The target is the metallopeptidase ImmA from Lachnospiraceae, possibly a single domain of the full protein, and the binder is a 112-residue nanobody. All structures and binding effects described here come from computation, not laboratory measurement.

Target sequence: MRKNQIKNTVNDLIETYGTRNPYLLASYLDVTIQYGDLGELQGCYMKIWDKKFIYINDRIEDDKLRDTVVAHELAHSIMHNEDYYFFSYGKQFQSNKTEIEAHTFAAELLIPDETIIEHPGYTLDQLSSLTGYAERLVSFKRL

Starting nanobody: EVQLVESGGGLVQAGGSLRLSCVASGITLSGRIMAWYRQPPGNERDWVATIVGSPTNYADSVKGRFTVSRDNAKNTLYLQMNSLEPEDTATYYCWDAMSDIWGQGTLVTVSS

Backbone model:
């Protein structure tokens, strides 16, 4: 899926449900979010029969990181057809393409275009400091 | 070299209980995504329960009767089965999602 197609998907969700909040979007999309000790995984998405689950590691202390993982897993529930997706920063469990798409979705959902437009000339480091999101997430916005 | 070995199956009367064990070798179970499936005679393999680190989820047909748990010190996954019914008769398998490895199964027969 091309980056402009992902941005359109995100914008359609925001228009339909009136929110960028990935927790509310999960609820509206009938995706259950659960928390627990996931060991070294930060999150995962599972589709079991017709039920959709996002699991988030309760050891995540940073709110912005937690929001990022939720949005990332929500992307799999919307755009990807496999029954299982595992996420840990710095580790690759699935194809690069689907993970790049999930990162792009999360960046488009969590970072409004206005944030970029209102700070012309900001580096990734400066945008990361401004938003509280990791530089890697910011880099998927306007790549 | 990853192996999962189920045990604890057997013959039980309706209304009875059994606890199944799945002992892992070659992997450490802590924090892993594991599940129990069952295959009734002559039928397809059905999902029973999933444990994802600490959260658990159950098929509607077993919710309230079955409990999945993990003992990290023993590297063992359990399925506690209470209020057993003849329809629970099946070969029960444990599965590790991250390695896609299945055990050999343990037979549970529930008589009326």
């Amino acid at each position: 899926m091309r980056k402009n197609q992902i941005k359109n998907t995100v914008n359609d969700l925001i228009e339909t449900y009136g929110t960028r909040n990935p927790y509310l979007l999960a609820s509206y999309l009938d995706v259950t979010i659960q928390y627990g000790d996931l060991g070294e995984l930060q999150g995962c998405y599972m589709k079991i029969w017709d039920k959709k689950f996002i699991y988030i590691n309760d050891r995540i202390e940073d709110d912005k990181l937690r929001d990022t993982v939720v949005a990332h897993e929500l992307a799999h529930s919307i755009m990807h057809n496999e029954d299982y997706y595992f996420f840990s920063y710095g580790k690759q469990f699935q194809s690069n393409k689907t993970e790049i798409e999930a990162h792009t979705f999360a960046a488009e959902l969590l970072i409004p275009d206005e944030t970029i437009i209102e700070h012309p000339g900001y580096t990734l480091d400066q945008l990361s400091s401004l938003t509280g999101y990791a530089e890697r997430l910011v880099s998927f916005k306007r790549l | 070299e990853v192996q999962l070995v189920e045990s604890g199956g057997g013959l039980v009367q309706a209304g009875g209980s059994l606890r199944l064990s799945c002992v892992a070798s070659g992997i450490t179970l802590s924090g892993r995504i594991m599940a129990w499936y069952r295959q009734p005679p002559g039928n397809e393999r059905d999902w029973v329960a999933t444990i994802v680190g600490s959260p658990t989820n159950y098929a509607d047909s077993v919710k309230g009767r079955f409990t999945v748990s993990r003992d990290n010190a023993k590297n063992t996954l359990y399925l506690q089965m209470n209020s057993l019914e003849p329809e629970d008769t099946a070969t029960y398998y444990c599965w590790d999602a991250m390695s896609d490895i299945w055990g050999q199964g343990t037979l549970v027969t529930v008589s009326s």

The target's site comprises strands bearing Gln34, Met46, Phe53, Tyr55, Tyr84 and Phe86, together with a loop running from Asp37 to Gly39. Numbering is sequential along each chain, not by an antibody scheme. Each trial mutates the running best and is compared with it.

With Gly31His, Thr56Lys and Asn57Asp installed, trial 1 is predicted to give a superior binder. In CDR1, Gly31 only grazes the target, whereas His31 hydrogen-bonds to target Asp37 and lies against the Asp37–Gly39 loop. In CDR2, Asp57 keeps the hydrogen bonds to target Gln34 and Tyr55 and adds packing on Tyr55, while position 56 stays peripheral. All three mutations are carried forward, their shares of the gain unresolved.

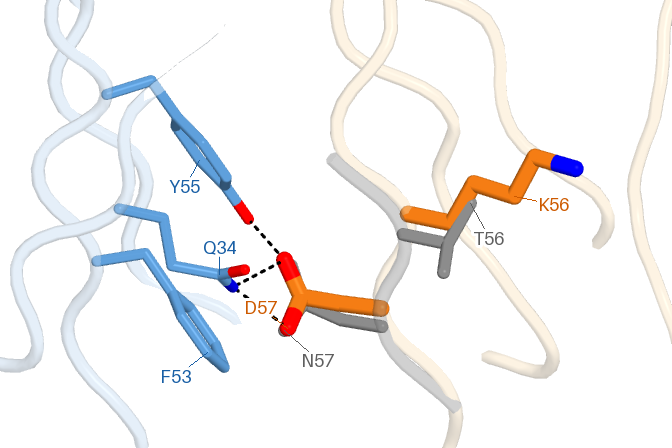
Asn57Asp and Thr56Lys near target Gln34, Phe53 and Tyr55, with old side chains gray, new ones orange and target residues blue. Each close-up shows one of several predicted models, with close polar atoms joined by dashes; a bond that most other predictions lack is treated as absent in the text.

Trial 2, Ile33Trp with Gly53Pro, likely binds far more loosely than the running best. No reliable pose emerges. Tryptophan may be too large where CDR1's Ile33 meets target Cys44, Met46 and Phe86, or proline may distort CDR2 beside target Asp37.

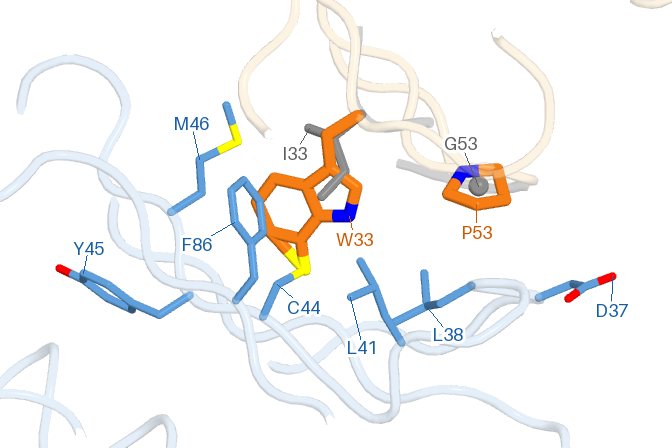
Ile33Trp and Gly53Pro with target Asp37, Cys44, Met46 and Phe86.

Binding under Asn at position 57, restored by Asp57Asn in trial 3, is predicted to be preserved. The amide keeps both hydrogen-bond partners, target Gln34 and Tyr55, although some neighboring CDR2 contacts lapse. The charge therefore seems dispensable. Asp57 stays in the running best.

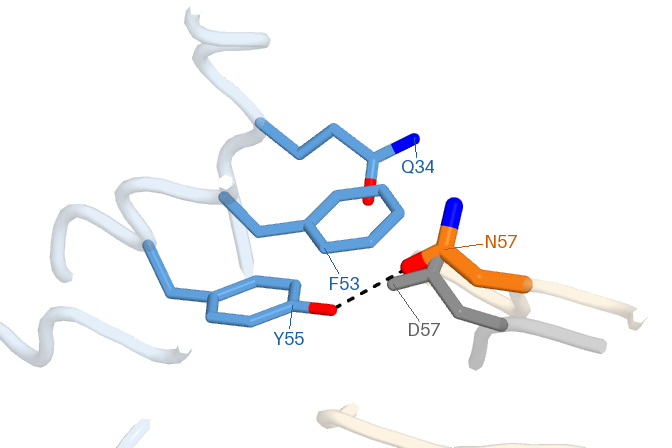
Asp57Asn with target Gln34, Phe53 and Tyr55.

Against the running best, His31Gly in trial 4 is predicted to leave a much poorer binder. The nanobody can no longer be placed with confidence. Glycine has no side chain to reach the target's Asp37 loop, which points to His31 as an important part of the first gain.

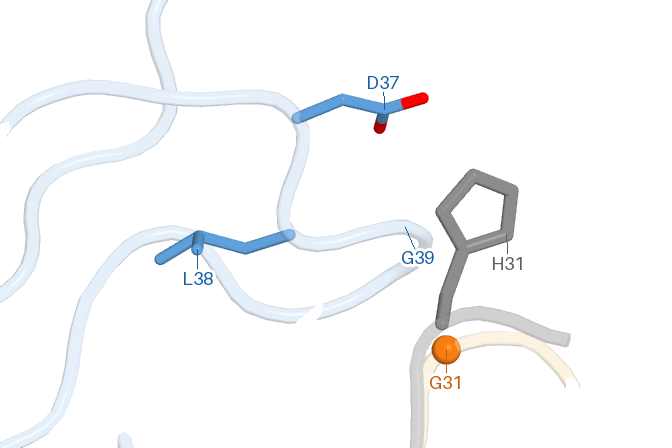
His31Gly with target Asp37, Leu38 and Gly39.

Ser54Lys, in trial 5, probably impairs binding severely, and the modelled pose becomes uncertain. CDR2's Ser54 hydrogen-bonds to the backbone of target Asp37, partly through its own backbone. So close an approach may leave no room for lysine, despite the acidic neighbor.

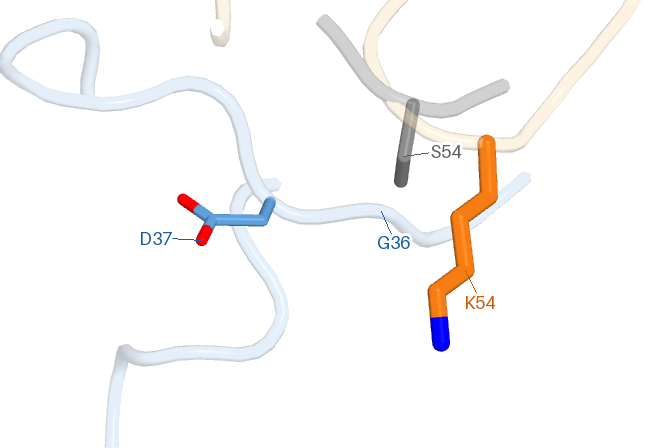
Ser54Lys with target Gly36 and Asp37.

With Pro55Phe installed, trial 6 is expected to yield a far inferior binder. Pro55 rests on target Gly36, Leu38 and Tyr55, whereas the variant finds no dependable fit. Phenylalanine adds bulk and removes proline's backbone constraint, and either could unsettle CDR2.

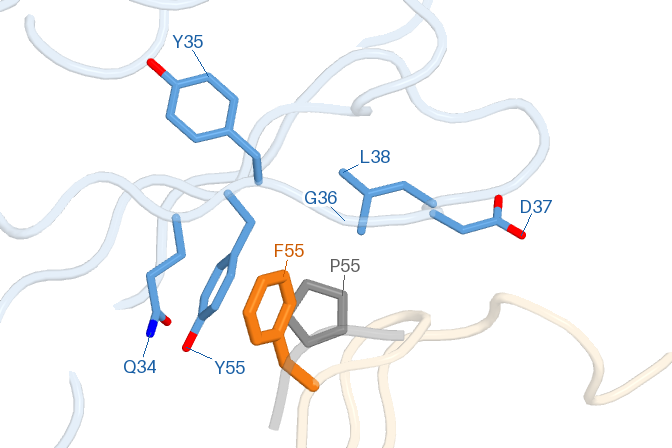
Pro55Phe with target Gly36, Leu38 and Tyr55.

Trial 7 combines Val52Leu and Met98Tyr, and predicted binding is much looser. CDR2's Val52 packs against target Tyr55, and CDR3's Met98 against Leu41 and Phe86. Both replacements are larger and could crowd these surfaces, but without a trustworthy pose neither can be singled out.

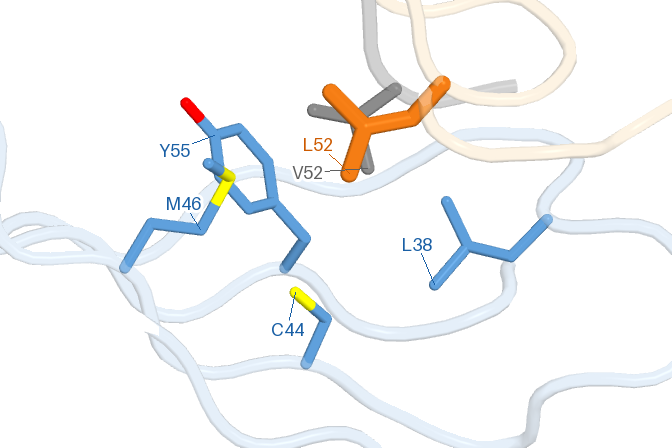
Val52Leu with target Leu38, Cys44, Met46 and Tyr55.

Binding under Ile33Thr and Asp100Arg, in trial 8, is predicted to improve. Thr33 gives up target Cys44 and Phe86, keeps Met46, and gains packing and a hydrogen bond with Tyr84. In CDR3, Asp100 merely brushes target Tyr84, whereas Arg100 forms a salt bridge with Asp83, placing a complementary charge by that acid. Both mutations are kept.

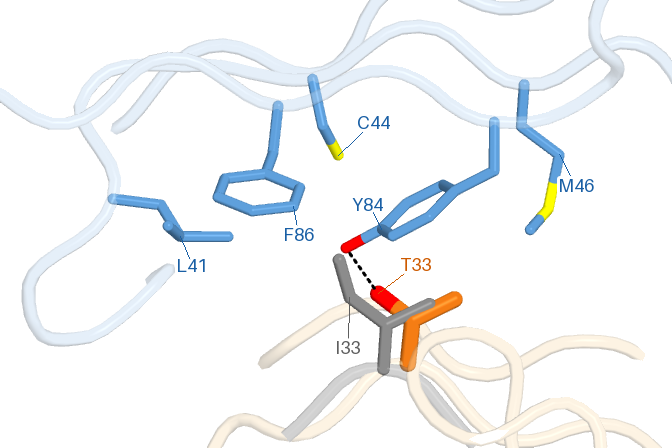
Ile33Thr with target Cys44, Met46, Tyr84 and Phe86.

Against the new running best, Arg100Met in trial 9 is predicted to make a much poorer binder. Methionine makes no persistent target contact, and the binder's Trp95 also loses target Met46. A long side chain alone appears insufficient, suggesting that arginine's charged, hydrogen-bonding tip matters.

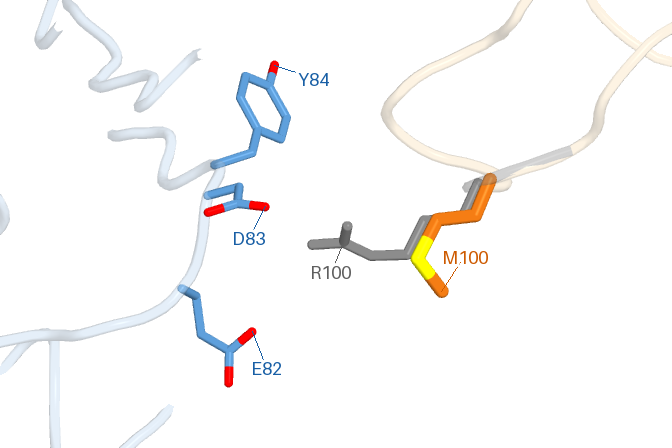
Arg100Met with target Glu82, Asp83 and Tyr84.

Thr50Ser, Val52Ser and Ser54Ala, in trial 10, probably weaken binding greatly. No credible complex is obtained. These CDR2 mutations trim side chains that pack on target Met46 and Tyr55 and remove the hydroxyl beside Asp37, so several losses may add together.

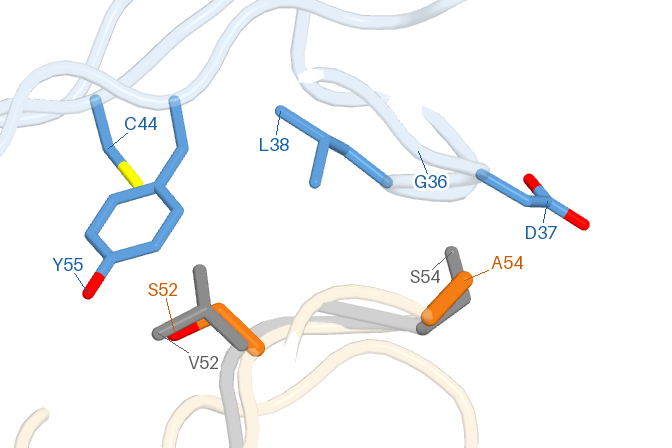
Val52Ser and Ser54Ala, laid onto the earlier design's pose, with target Asp37, Cys44 and Tyr55.

With Val52Gly, Ser54His and Asp57Leu installed, trial 11 is predicted to produce a far inferior binder. Its placement is unresolved. Glycine cannot supply valine's packing, histidine may crowd the target's Asp37 backbone, and leucine cannot hydrogen-bond to target Gln34 or Tyr55.

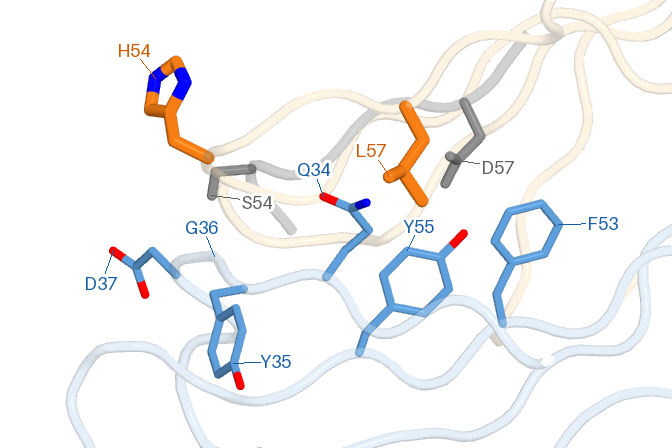
Asp57Leu and Ser54His with target Gln34, Asp37, Phe53 and Tyr55.

Trial 12, Ser54Pro, likely loosens binding sharply, again without a convincing pose. Proline lacks both a hydroxyl and a backbone NH, so it plausibly disrupts the hydrogen bonding with target Asp37. Together with the lysine result, this suggests a specific need for serine.

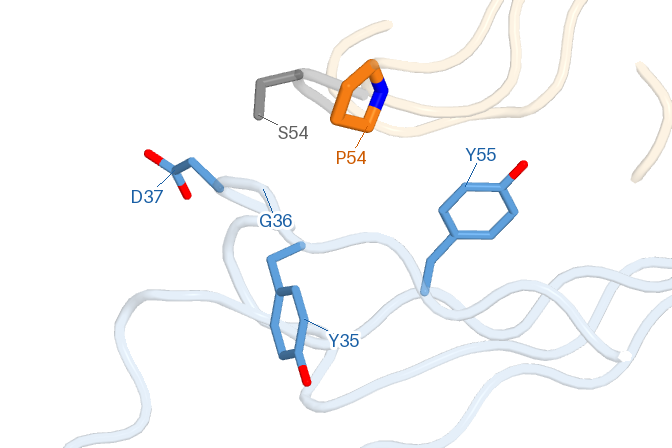
Ser54Pro with target Gly36, Asp37 and Tyr55.

Binding under Val52Leu and Asp57Val, in trial 13, is predicted to be heavily impaired. The modelled arrangement is unreliable. Valine at 57 forfeits the side-chain hydrogen bonds to target Gln34 and Tyr55. Leucine at 52 again accompanies a loss, though it is never tested alone.

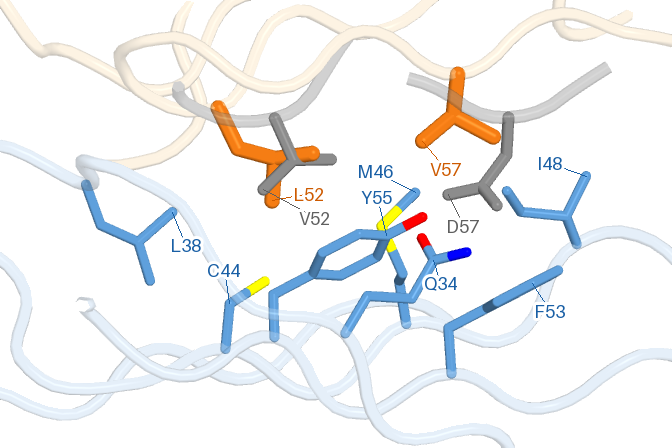
Val52Leu and Asp57Val with target Gln34, Met46, Phe53 and Tyr55.

Against the running best, Trp95Leu in trial 14 is predicted to give a much better binder. In CDR3, Trp95 packs on target Met46, while Leu95 only skims Tyr84. Around it, the binder's framework Tyr37 gains a hydrogen bond to target Tyr84, and framework Trp47 reaches Met46. The binder's Thr33 loses Met46 and its hydrogen bond to Tyr84 but picks up Phe86. Removing the bulky ring seems to let its neighbors settle against the target. Leu95 is carried forward.

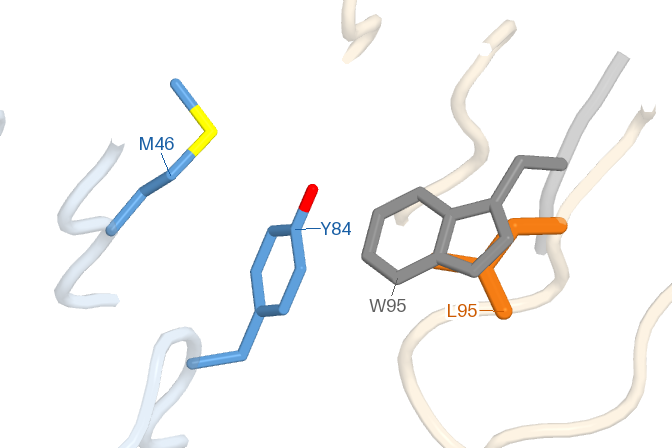
Trp95Leu with target Met46 and Tyr84.

Ser54Ala with Asp57Ala, in trial 15, probably impairs binding greatly. No well-defined pose results. Both side chains lose their polar groups, one facing target Asp37 and the other Gln34 and Tyr55, consistent with a reliance on CDR2's hydrogen bonds.

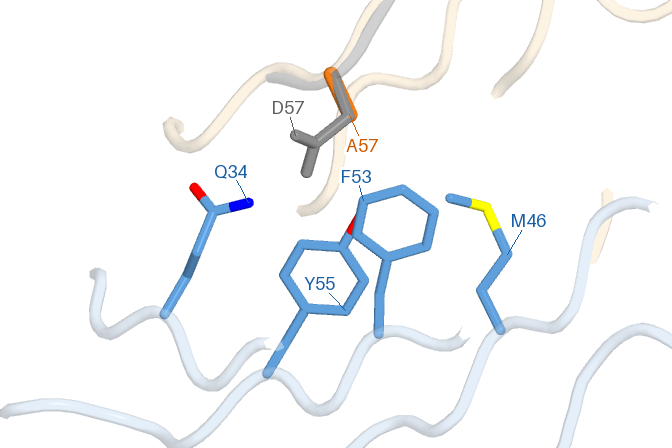
Asp57Ala, laid onto the earlier design's pose, with target Gln34, Phe53 and Tyr55.

With His31Leu, Thr33Trp and Ser54Asn installed, trial 16 is expected to give a far inferior binder. Its docking is uncertain. Leucine cannot replace histidine's hydrogen bond to target Asp37, tryptophan may overfill the space by Tyr84 and Phe86, and even polar asparagine may be too large at 54.

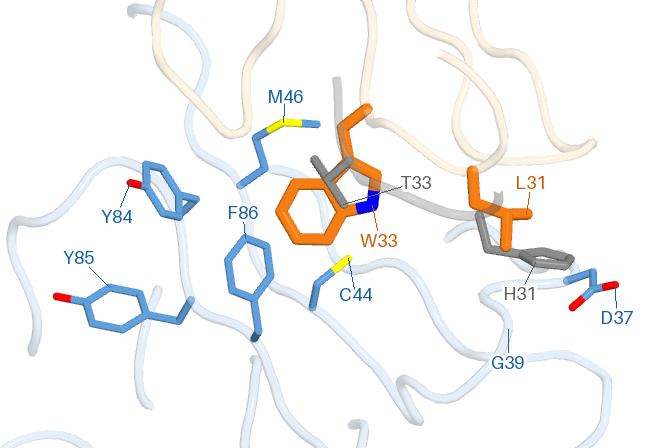
Thr33Trp and His31Leu with target Asp37, Gly39, Tyr84 and Phe86.

Trial 17 introduces Thr33Ile, Thr50Asn and Asp57Gln, and is predicted to bind much more loosely. Ile33 trades target Tyr84 for Cys44 and Met46. Thr50 packs on target Met46 and hydrogen-bonds to Tyr84, but Asn50 scarcely reaches the surface. The longer Gln57 keeps the hydrogen bond to target Tyr55 and loses that to Gln34. The missing hydrogen bonds may outweigh the new packing, though no mutation is isolated.

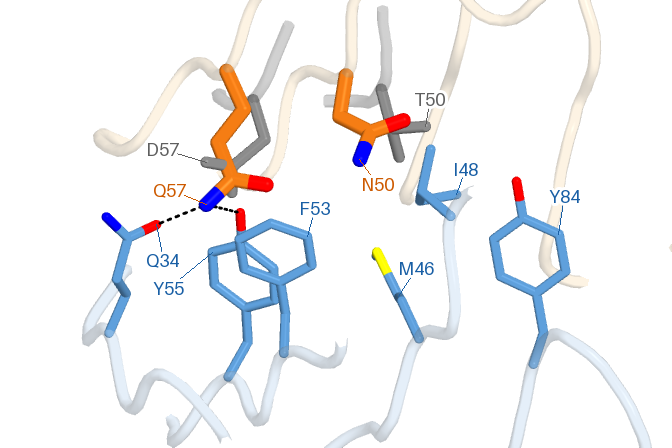
Asp57Gln and Thr50Asn with target Gln34, Met46, Tyr55 and Tyr84.

Binding under His31Gly, retested on the current running best in trial 18, is predicted to be impaired. The loss is clear but smaller than before, and a pose survives, with Gly31 just grazing target Leu38 and no hydrogen bond to Asp37. The mutations adopted since trial 4 may cushion the loss.

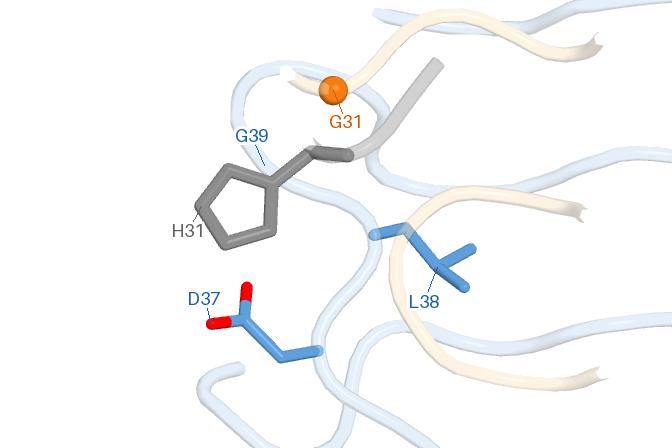
His31Gly beside the target's Asp37, Leu38 and Gly39.

The best design overall is that of trial 14, carrying Gly31His, Ile33Thr, Thr56Lys, Asn57Asp, Trp95Leu and Asp100Arg. It is predicted to bind far better than the starting nanobody, with a confidently modelled interface.

Final nanobody: EVQLVESGGGLVQAGGSLRLSCVASGITLSHRTMAWYRQPPGNERDWVATIVGSPKDYADSVKGRFTVSRDNAKNTLYLQMNSLEPEDTATYYCLDAMSRIWGQGTLVTVSS

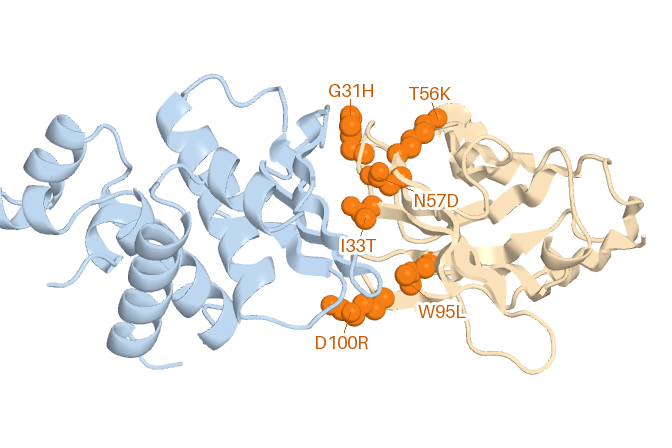
The whole final complex, with the target pale blue, the binder pale orange and side chains that differ from the start as orange spheres.

For this target, the predictions favor a compact CDR2: Ser54 against the target's Asp37 backbone, Pro55 and Val52 on its Tyr55, and a short polar residue at 57, aspartate or asparagine, bonding to its Gln34 and Tyr55. They also favor histidine at 31 to cover the Asp37 loop. Around target Tyr84, they favor hydroxyl-bearing Tyr37 and Thr50 as hydrogen-bond partners, a small residue such as threonine at 33, and leucine over tryptophan at 95. Arginine suits position 100, although in the final model it bonds to the Tyr84 backbone rather than pairing with Asp83. Framework Trp47 covers target Met46 and Ile48, and Asp60 pairs with Lys51, but neither is tested by mutation. The predictions disfavor glycine at 31, methionine at 100, and replacing Ser54 or Pro55. On the weaker evidence of combined mutations, they also disfavor tryptophan at 33, resizing Val52, and nonpolar residues at 57.